Design review of a nanobody against phosphatase NudJ

The target was the phosphatase NudJ from Pseudomonadota, a member of the Nudix hydrolase family.

Target sequence, possibly a single domain of the protein: MKIERERPYLAIYCIVRNGDKVLMLQRSNTGYADGKWSFPAGHVDEGESLTCAASRELKEETGLDLAQSDWIFRTIMHRRTADRRIIDVFMEATNWQGRPVNTEPYKCSALEFISPANASIELVDYITPVFHSLSENVVENYLEWGWGNNND

The modelled site combined loops around target Thr30, Arg84 and Tyr106, strand residues including Arg27, His43 and Arg79, and helical residues including Glu57 and Glu61.

Starting nanobody: QVQLQESGGGLVQAGGSLRLSCAASGQTFSNYIFGWFRQAPGKEREFVALINLDPDNTYYADSVQGRFTISRDNAETTVYLQMNSLKPEDTAVYYCAADRSDPDDPSADFKYWGQGTQVTVSS

The predicted pose of the binder on its target:
């Protein structure tokens, strides 16, 4: 007899603003949600803090170079899929300089600043509430995705 | 999990051809996207070619477009890179990489890498 403890995966998402717009990338050749838009993002590596992962992923995907101290917390999402549970951490850049470039064109077809109010953008589904909340004054710090329906 | 082993590298004259192989062992080969990368001395690793789950869905770096062809053989669990019209600037260690098609993955980082095979193109 054994008691299993939850061991969720940990992912980091980078929110980078330019005025009213937010930096987004369009997925391509990844095998999942290709053609849809998301934040720059990735898995947190072994031995790596969240802010270290945020800086690394942002540089790897856009070339932007941020210090770990340049991030603030926005939202955690507890996400359930068929195979696993994930903690998605959304961090926002507080100070950045330079010009983002698409450094991984084999997995990213476009890198653009897009308004969070844009209703026609095709997003990776679970990031949708986070993206649209960036155009509003009300911020939810905790979200759940994939845990079931709630008609209440 | 998947383990990757490259072979087929060597010394070749400019204008010549080589075919690299990447043997994959472990879990289901057909669920992986594969890529080839290369690294020349003193330079950063760069992307060469990618093949999706659908073998007709491929992508190439501009520097190799029209000269290199990536392919996969699910029955032999092997990925190939046919390199034609080789140039001295193609000299590098070539790495095979794999990523599982995974709906949970926020980015498609290549998680599995081979040890590399040396390709040297003499002028």
């Amino acid at each position: 007899m054994k008691i299993e403890r939850e061991r969720p995966y940990l992912a980091i998402y980078c929110i980078v603003r330019n005025g009213d717009k937010v930096l987004m990338l369009q997925r391509s050749n990844t095998g999942y949600a290709d053609g849809k838009w998301s934040f720059p993002a990735g898995h947190v590596d072994e031995g790596e803090s969240l802010t270290c992962a945020a800086s690394r992923e942002l540089k790897e995907e856009t070339g932007l170079d941020l210090a770990q101290s340049d991030w603030i917390f926005r939202t955690i999402m507890h996400r359930r899929t068929a195979d696993r549970r994930i903690i998605d951490v959304f961090m926002e850049a507080t100070n950045w300089q330079g010009r983002p470039v698409n450094t991984e064109p084999y997995k990213c077809s476009a890198l653009e600043f897009i308004s969070p109010a844009n209703a026609s953008i095709e997003l990776v589904d679970y990031i949708t509430p986070v993206f649209h909340s960036l155009s509003e004054n009300v911020v939810e710090n905790y979200l759940e995705w994939g845990w079931g329906n709630n008609n209440d | 999990q998947v383990q990757l082993q490259e072979s087929g590298g060597g010394l070749v004259q400019a204008g010549g051809s080589l075919r690299l192989s990447c043997a994959a062992s472990g879990q289901t080969f057909s669920n992986y996207i594969f890529g080839w990368f290369r690294q020349a001395p003193g330079k950063e690793r760069e992307f060469v070619a990618l093949i999706n789950l659908d073998p007709d869905n491929t992508y190439y770096a501009d520097s190799v477009q029209g000269r290199f062809t990536i392919s996969r053989d699910n029955a032999e669990t092997t990925v190939y890179l046919q390199m034609n019209s080789l140039k001295p600037e193609d000299t590098a260690v070539y790495y095979c990489a794999a990523d599982r098609s995974d709906p949970d993955d926020p980015s498609a980082d290549f998680k599995y890498w081979g040890q590399g095979t040396q390709v040297t193109v003499s002028s």

Residues are numbered sequentially along each chain, not by an antibody scheme. All structures and binding effects here were computed, so they are plausible estimates rather than measurements. Each mutant was built on and compared with the reference, meaning the best design up to that point.

The first mutant carried p.Asp102Ile in CDR3. The starting nanobody could not be placed reliably on the target, so the aspartate had no assignable partners. The edit was predicted to weaken binding. The mutant's placement was also uncertain, leaving no contacts to explain the result.

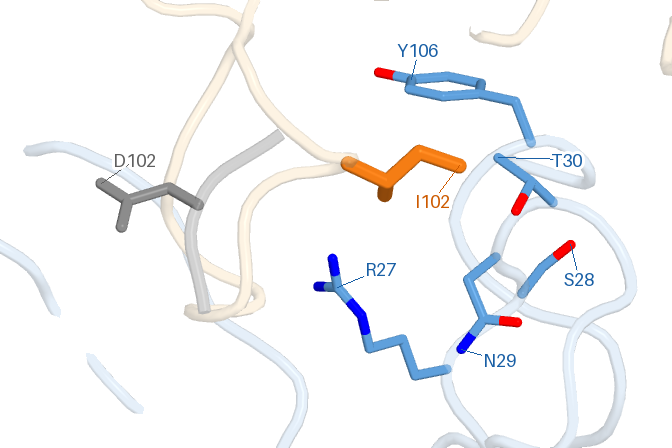
The p.Asp102Ile edit, with the old binder overlaid on the new pose, the old side chain gray, the new one orange, and target Arg27, Asn29, Thr30 and Tyr106 blue. The close-ups each come from a single predicted structure, whose polar contacts are dashed; some don't hold up in repeat predictions, and the text doesn't count them.

The edits p.Ser101Leu, p.Asp102Trp and p.Pro103Trp put bulky hydrophobic groups into the same unplaced stretch of CDR3. Predicted affinity decreased. The added nonpolar surface produced no dependable binding mode, and the starting nanobody remained the reference.

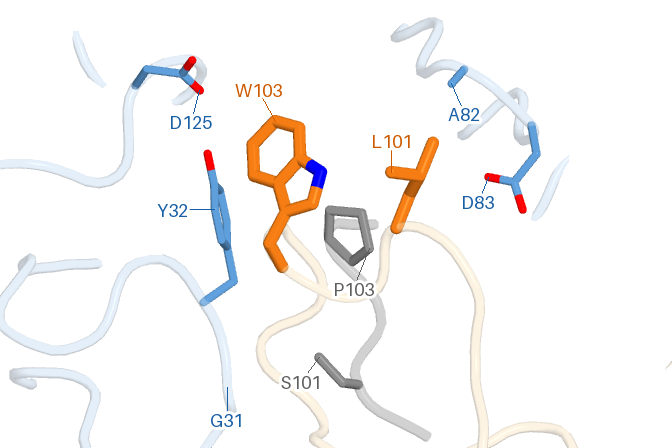
The p.Pro103Trp and p.Ser101Leu edits with target Gly31, Tyr32, Ala82, Asp83 and Asp125.

Nearer the base of CDR3, p.Asp99His replaced another aspartate without defined partners. This was predicted to strengthen binding greatly, and the mutant became the reference. The nanobody now adopted a well-defined position, with its His99 hydrogen-bonded to the backbone of target Thr30. Histidine can donate a hydrogen bond where a charged aspartate cannot, which may have anchored the loop, although removing the charge could also have helped.

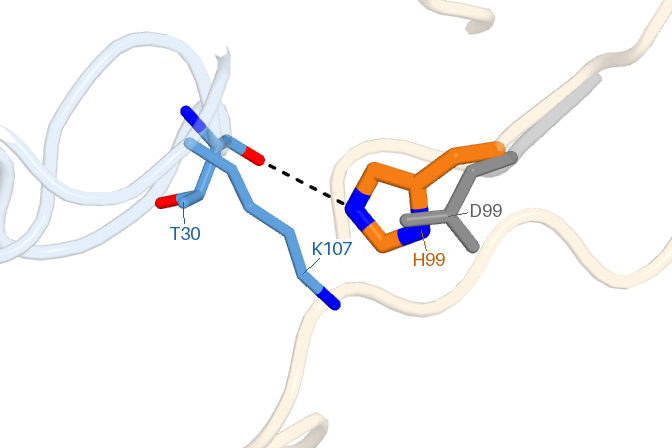
The p.Asp99His edit with target Thr30 and Lys107.

The next mutant combined p.Asp102Gln, p.Asp105Tyr and p.Asp109Asn. Binder Asp102 had formed a salt bridge with target Arg84, and binder Asp105 had hydrogen-bonded to target Arg27 and His43. Binder Asp109 had paired with target Lys107 while lying near target Glu57, Glu60, Glu61 and Glu104. The result was a large predicted loss. The salt bridges became hydrogen bonds, the tyrosine rested against target His43, and binder Asn52 and Ser107 lost their hydrogen bonds. Any relief of repulsion was apparently outweighed, though no single edit could be blamed.

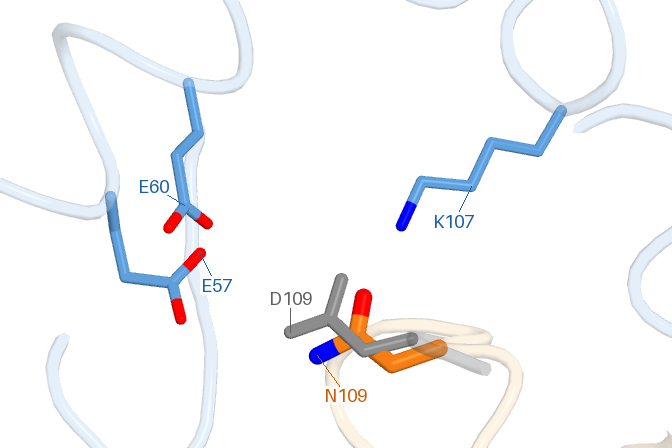
The p.Asp109Asn edit with target Glu57, Glu60 and Lys107.

In CDR2, p.Asn57Ser changed a residue that only grazed target Asn29, while the accompanying p.Ala108Gly removed a CDR3 methyl group lying against target Thr30. Predicted affinity was essentially unchanged, and neither edit was kept. The serine still skimmed target Asn29, the glycine made only faint contacts, and binder Pro106 reached target Ala11. Neither original side chain seemed essential.

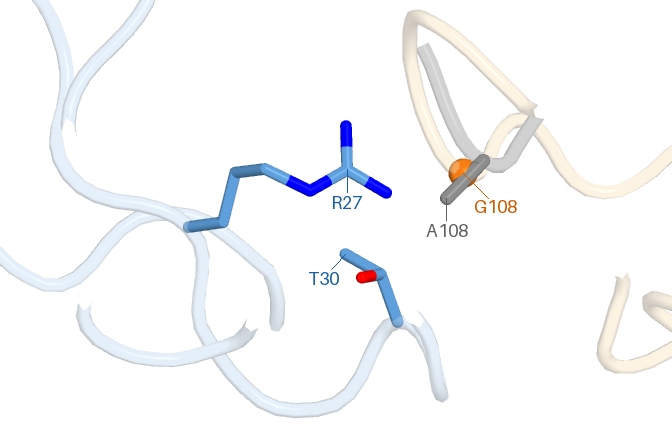
The p.Ala108Gly edit with target Arg27 and Thr30.

The edits p.Pro106Gly, p.Ser107Thr and p.Ala108Val came together. The proline had sat against target Tyr13, Gly42 and His43, the serine had made a backbone hydrogen bond to target Lys107, and the alanine had touched target Thr30. The combination was predicted to destabilize the complex severely. The threonine took over much of the proline's site, and the valine met target Thr30 and Lys107, while binder Asp104 lost its hold on target Arg84 and Ile86. This suggested that the loop had shifted, perhaps through added flexibility beside two branched side chains.

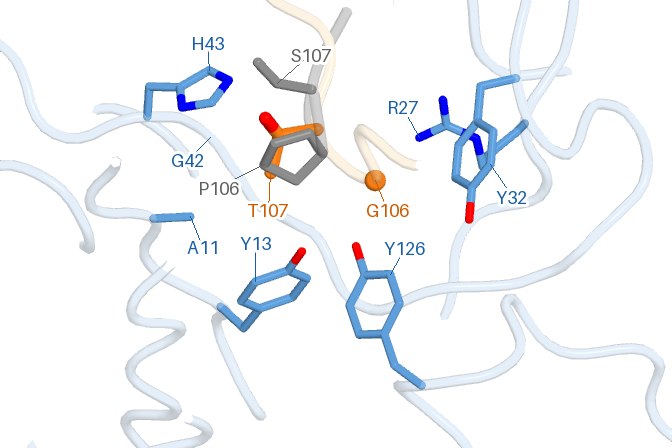
The p.Ser107Thr and p.Pro106Gly edits with target Tyr13, Arg27, Gly42, His43 and Tyr126.

Another mutant joined p.Asp102Gln, p.Asp104Gly and p.Ala108Gly. Both aspartates had formed salt bridges with target Arg84, binder Asp104 had also contacted target Thr81 and Ile86, and the alanine had leaned on target Thr30. Predicted affinity increased, and all three edits entered the reference. The glutamine hydrogen-bonded to target Arg84, binder Gly104 made a backbone hydrogen bond to target Arg79, and binder Asp105 gained a salt bridge with target Arg27. The glycines may have let the loop settle in a way that repaid the lost contacts, but the contributions were not separated.

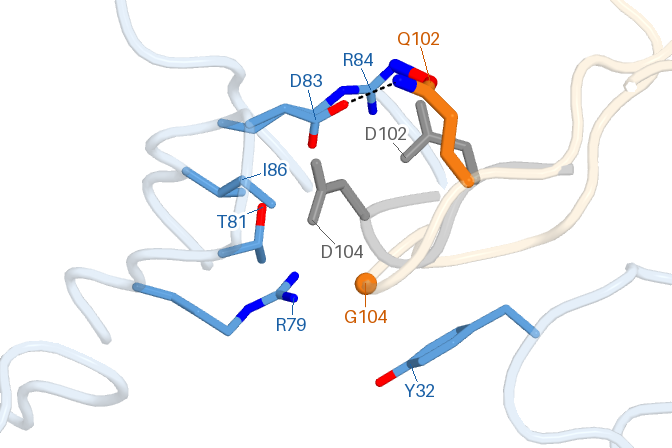
The p.Asp104Gly and p.Asp102Gln edits with target Arg79, Thr81, Asp83, Arg84 and Ile86.

The CDR2 edit p.Tyr59Ser removed a ring that lay against target Pro105 and Tyr106. It was expected to reduce affinity sharply. The serine merely brushed target Asn29, binder Leu50 lost contact with target Tyr106, and the salt bridge to target Arg27 disappeared. The ring probably both covered this target loop and supported the packing around it.

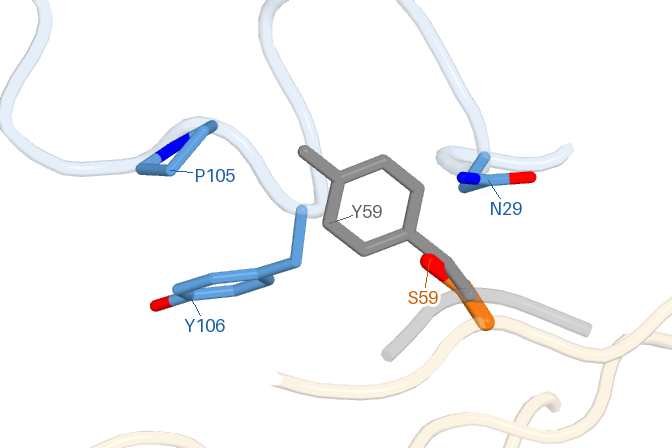
The p.Tyr59Ser edit with target Asn29, Pro105 and Tyr106.

The pair p.His99Phe and p.Gly104Asp altered residues that hydrogen-bonded to target Thr30 and Arg79, respectively. A large predicted loss followed. The phenylalanine touched target Thr30, but its ring could not supply the hydrogen bond. The restored aspartate recovered its contacts with target Thr81, Arg84 and Ile86, while binder Asp105 lost its salt bridge with target Arg27. Either edit could have been responsible.

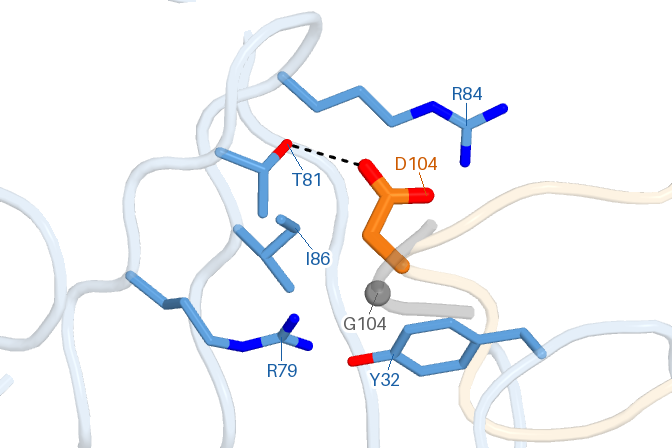
The p.Gly104Asp edit with target Tyr32, Arg79, Thr81, Arg84 and Ile86.

With p.Tyr59Leu, an aliphatic side chain replaced the ring covering target Pro105 and Tyr106. This was predicted to weaken binding, though less than serine had. The leucine retained contact with target Tyr106 but not Pro105, suggesting that hydrophobicity did part of the job and the reach of tyrosine added more.

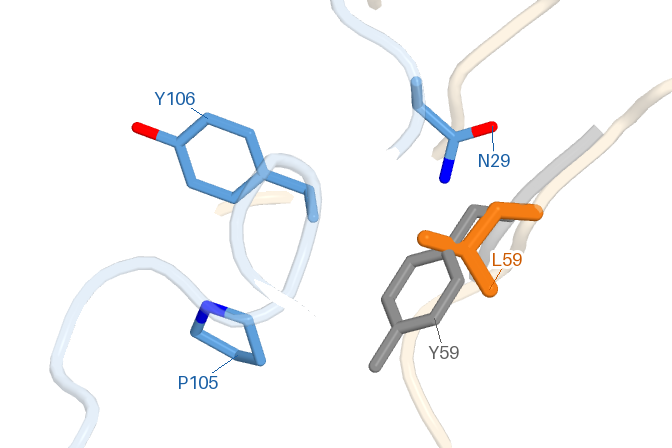
The p.Tyr59Leu edit with target Asn29, Pro105 and Tyr106.

Also in CDR2, p.Leu50Ile moved the branch point of a side chain nestled against target Asn29 and Tyr106. Predicted affinity decreased. The isoleucine touched the same residues, so the contacts did not explain the difference, although branching nearer the backbone may have fitted less comfortably.

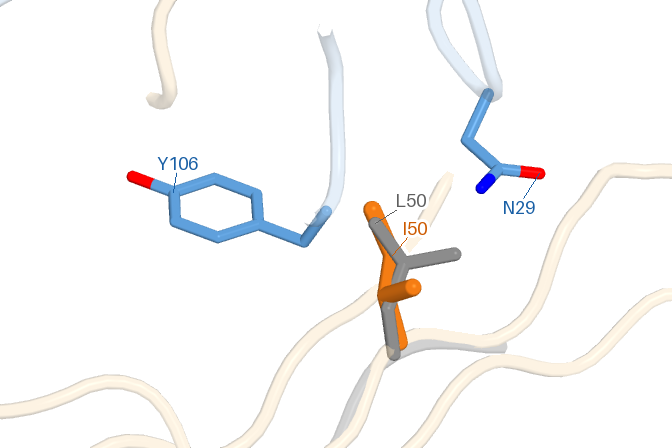
The p.Leu50Ile edit with target Asn29 and Tyr106.

The edit p.Pro106Ala replaced the CDR3 proline that contacted target Ala11, Tyr13 and His43 and made a backbone hydrogen bond to target Arg27. No appreciable change in binding was predicted, and the reference kept its proline. The alanine gave up the packing but preserved the hydrogen bond, so the backbone probably mattered more here than the ring.

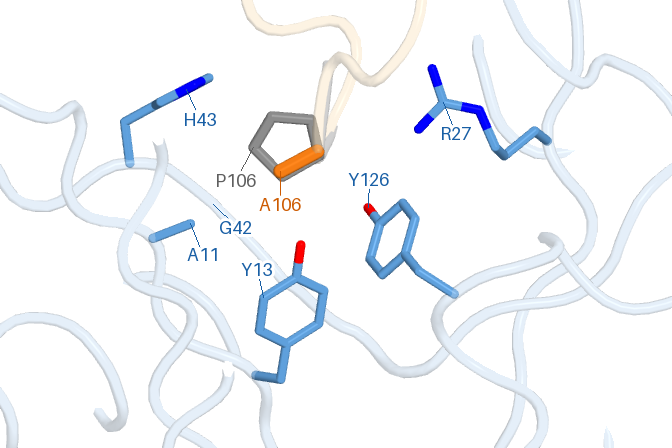
The p.Pro106Ala edit with target Ala11, Tyr13, Arg27 and His43.

Next came p.Pro103Thr, p.Asp105Gly and p.Gly108Ser. The aspartate had held target Arg27 through a salt bridge and a backbone hydrogen bond. The proline had only grazed target Tyr32 and Thr81, and the glycine target Arg27, Thr30 and Lys107. Together the edits were expected to reduce affinity greatly. The threonine hydrogen-bonded to target Asp83 and the new serine engaged target Thr30 and Lys107, but binder position 105 lost its grip on target Arg27, and binder Ser107 lost its hydrogen bond. Removing the aspartate was a plausible cause, though it was not tested alone.

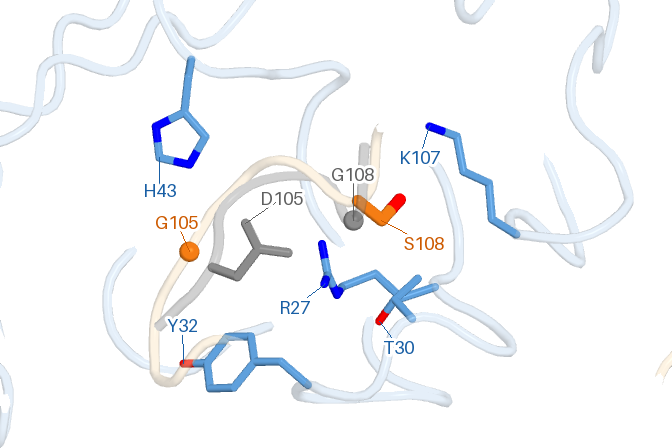
The p.Asp105Gly and p.Gly108Ser edits with target Arg27, Thr30, Tyr32, His43 and Lys107.

The edits p.Ser101Thr and p.Lys111Asp changed a CDR3 serine that hydrogen-bonded to the backbone of target Gly31 and a lysine with no persistent target partner. They were predicted to stabilize the complex, and both joined the reference. The threonine packed against target Gly31 in place of the hydrogen bond, while the aspartate likewise found no lasting partner. The gain could have come from the extra methyl group, an indirect effect of the charge reversal, or both.

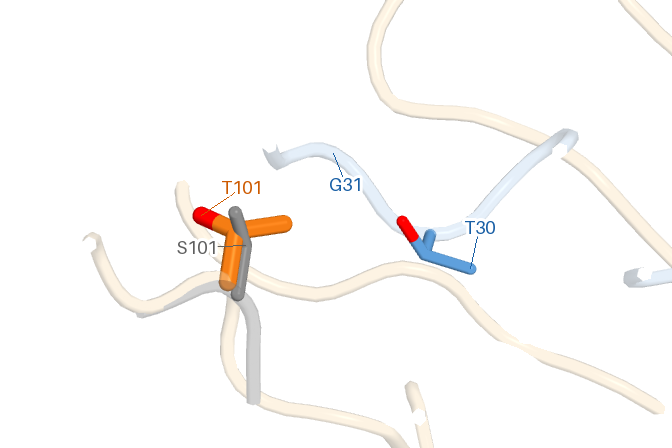
The p.Ser101Thr edit with target Thr30 and Gly31.

A further mutant combined p.Leu50Ile, p.Tyr59His and p.Gly108Ser. The leucine and tyrosine had together covered target Asn29, Pro105 and Tyr106, while the glycine lay loosely by target Arg27, Thr30 and Lys107. Predicted affinity fell steeply. The isoleucine and histidine packed only against target Tyr106. The serine met target Thr30, but binder His99 and Ser107 lost their hydrogen bonds and binder Asp105 its salt bridge. Poorer CDR2 packing and a disturbed CDR3 may have compounded each other.

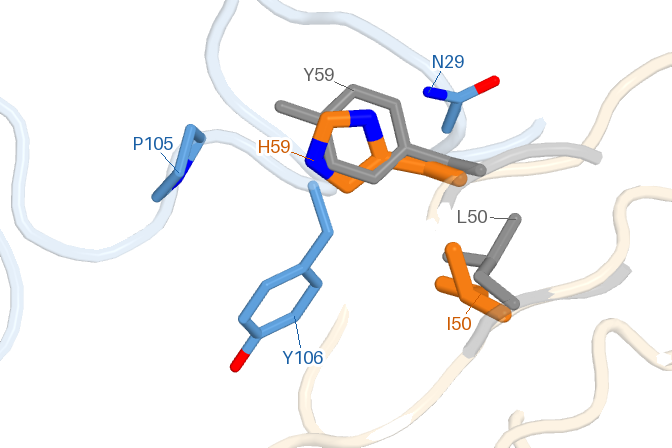
The p.Tyr59His and p.Leu50Ile edits with target Asn29, Pro105 and Tyr106.

The edit p.Leu50Ser put a small polar residue in place of the leucine touching target Asn29 and Tyr106. It was predicted to weaken binding. The serine scarcely reached target Tyr106, probably leaving a gap that the leucine had filled.

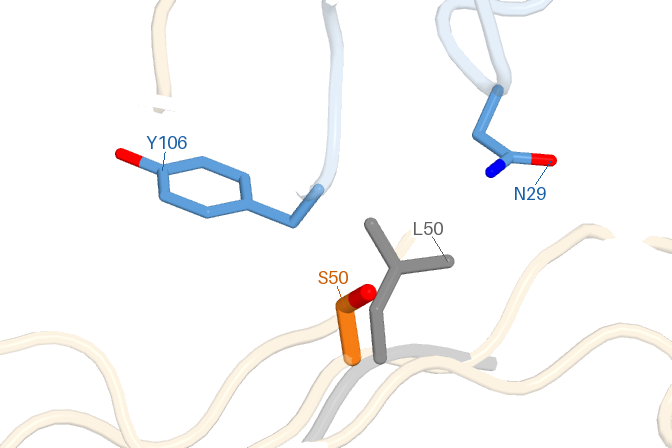
The p.Leu50Ser edit with target Asn29 and Tyr106.

The best design overall carried p.Asp99His, p.Ser101Thr, p.Asp102Gln, p.Asp104Gly, p.Ala108Gly and p.Lys111Asp, all in CDR3. It had a confidently modelled interface and a large predicted gain in affinity over the start.

Final nanobody: QVQLQESGGGLVQAGGSLRLSCAASGQTFSNYIFGWFRQAPGKEREFVALINLDPDNTYYADSVQGRFTISRDNAETTVYLQMNSLKPEDTAVYYCAAHRTQPGDPSGDFDYWGQGTQVTVSS

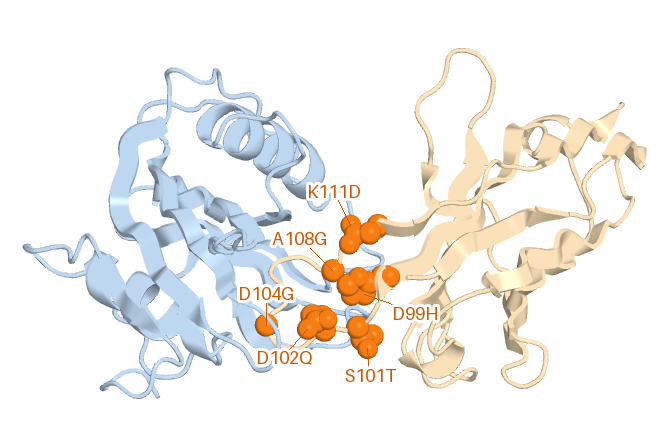
The final complex, with the target pale blue, the binder pale orange and the side chains that differ from the start as orange spheres.

Taken together, the predictions favored a hydrophobic cradle for target Tyr106, formed by binder Phe37, Phe47, Leu50, Tyr59 and Phe110. The phenylalanines were never varied, but single edits supported leucine at binder position 50 and a large aromatic residue, specifically tyrosine, at 59. Along target Asn29 to Gly31, the clearest preference was for a hydrogen-bonding histidine at binder position 99, with binder Ile33, Asn52 and Thr101 supplying further contacts.

In the rest of CDR3, the predictions favored selectively placed charge. Binder Asp105 paired with target Arg27, and binder Asp109 with target Lys107 despite nearby glutamates, while neutral binder Gln102 met target Asp83 and Arg84. Glycines at binder positions 104 and 108 accompanied a loop held by backbone hydrogen bonds to target Arg79, Arg27 and Lys107. These preferences came from combined edits and were therefore less certain. Binder positions 57 and 106 appeared to tolerate serine and alanine, respectively. The predictions argued against shrinking or reshaping the side chains around target Tyr106, loading binder positions 101 to 103 with hydrophobic bulk (tried only on the starting nanobody), and combinations that removed binder Asp105 or put serine or valine at binder position 108.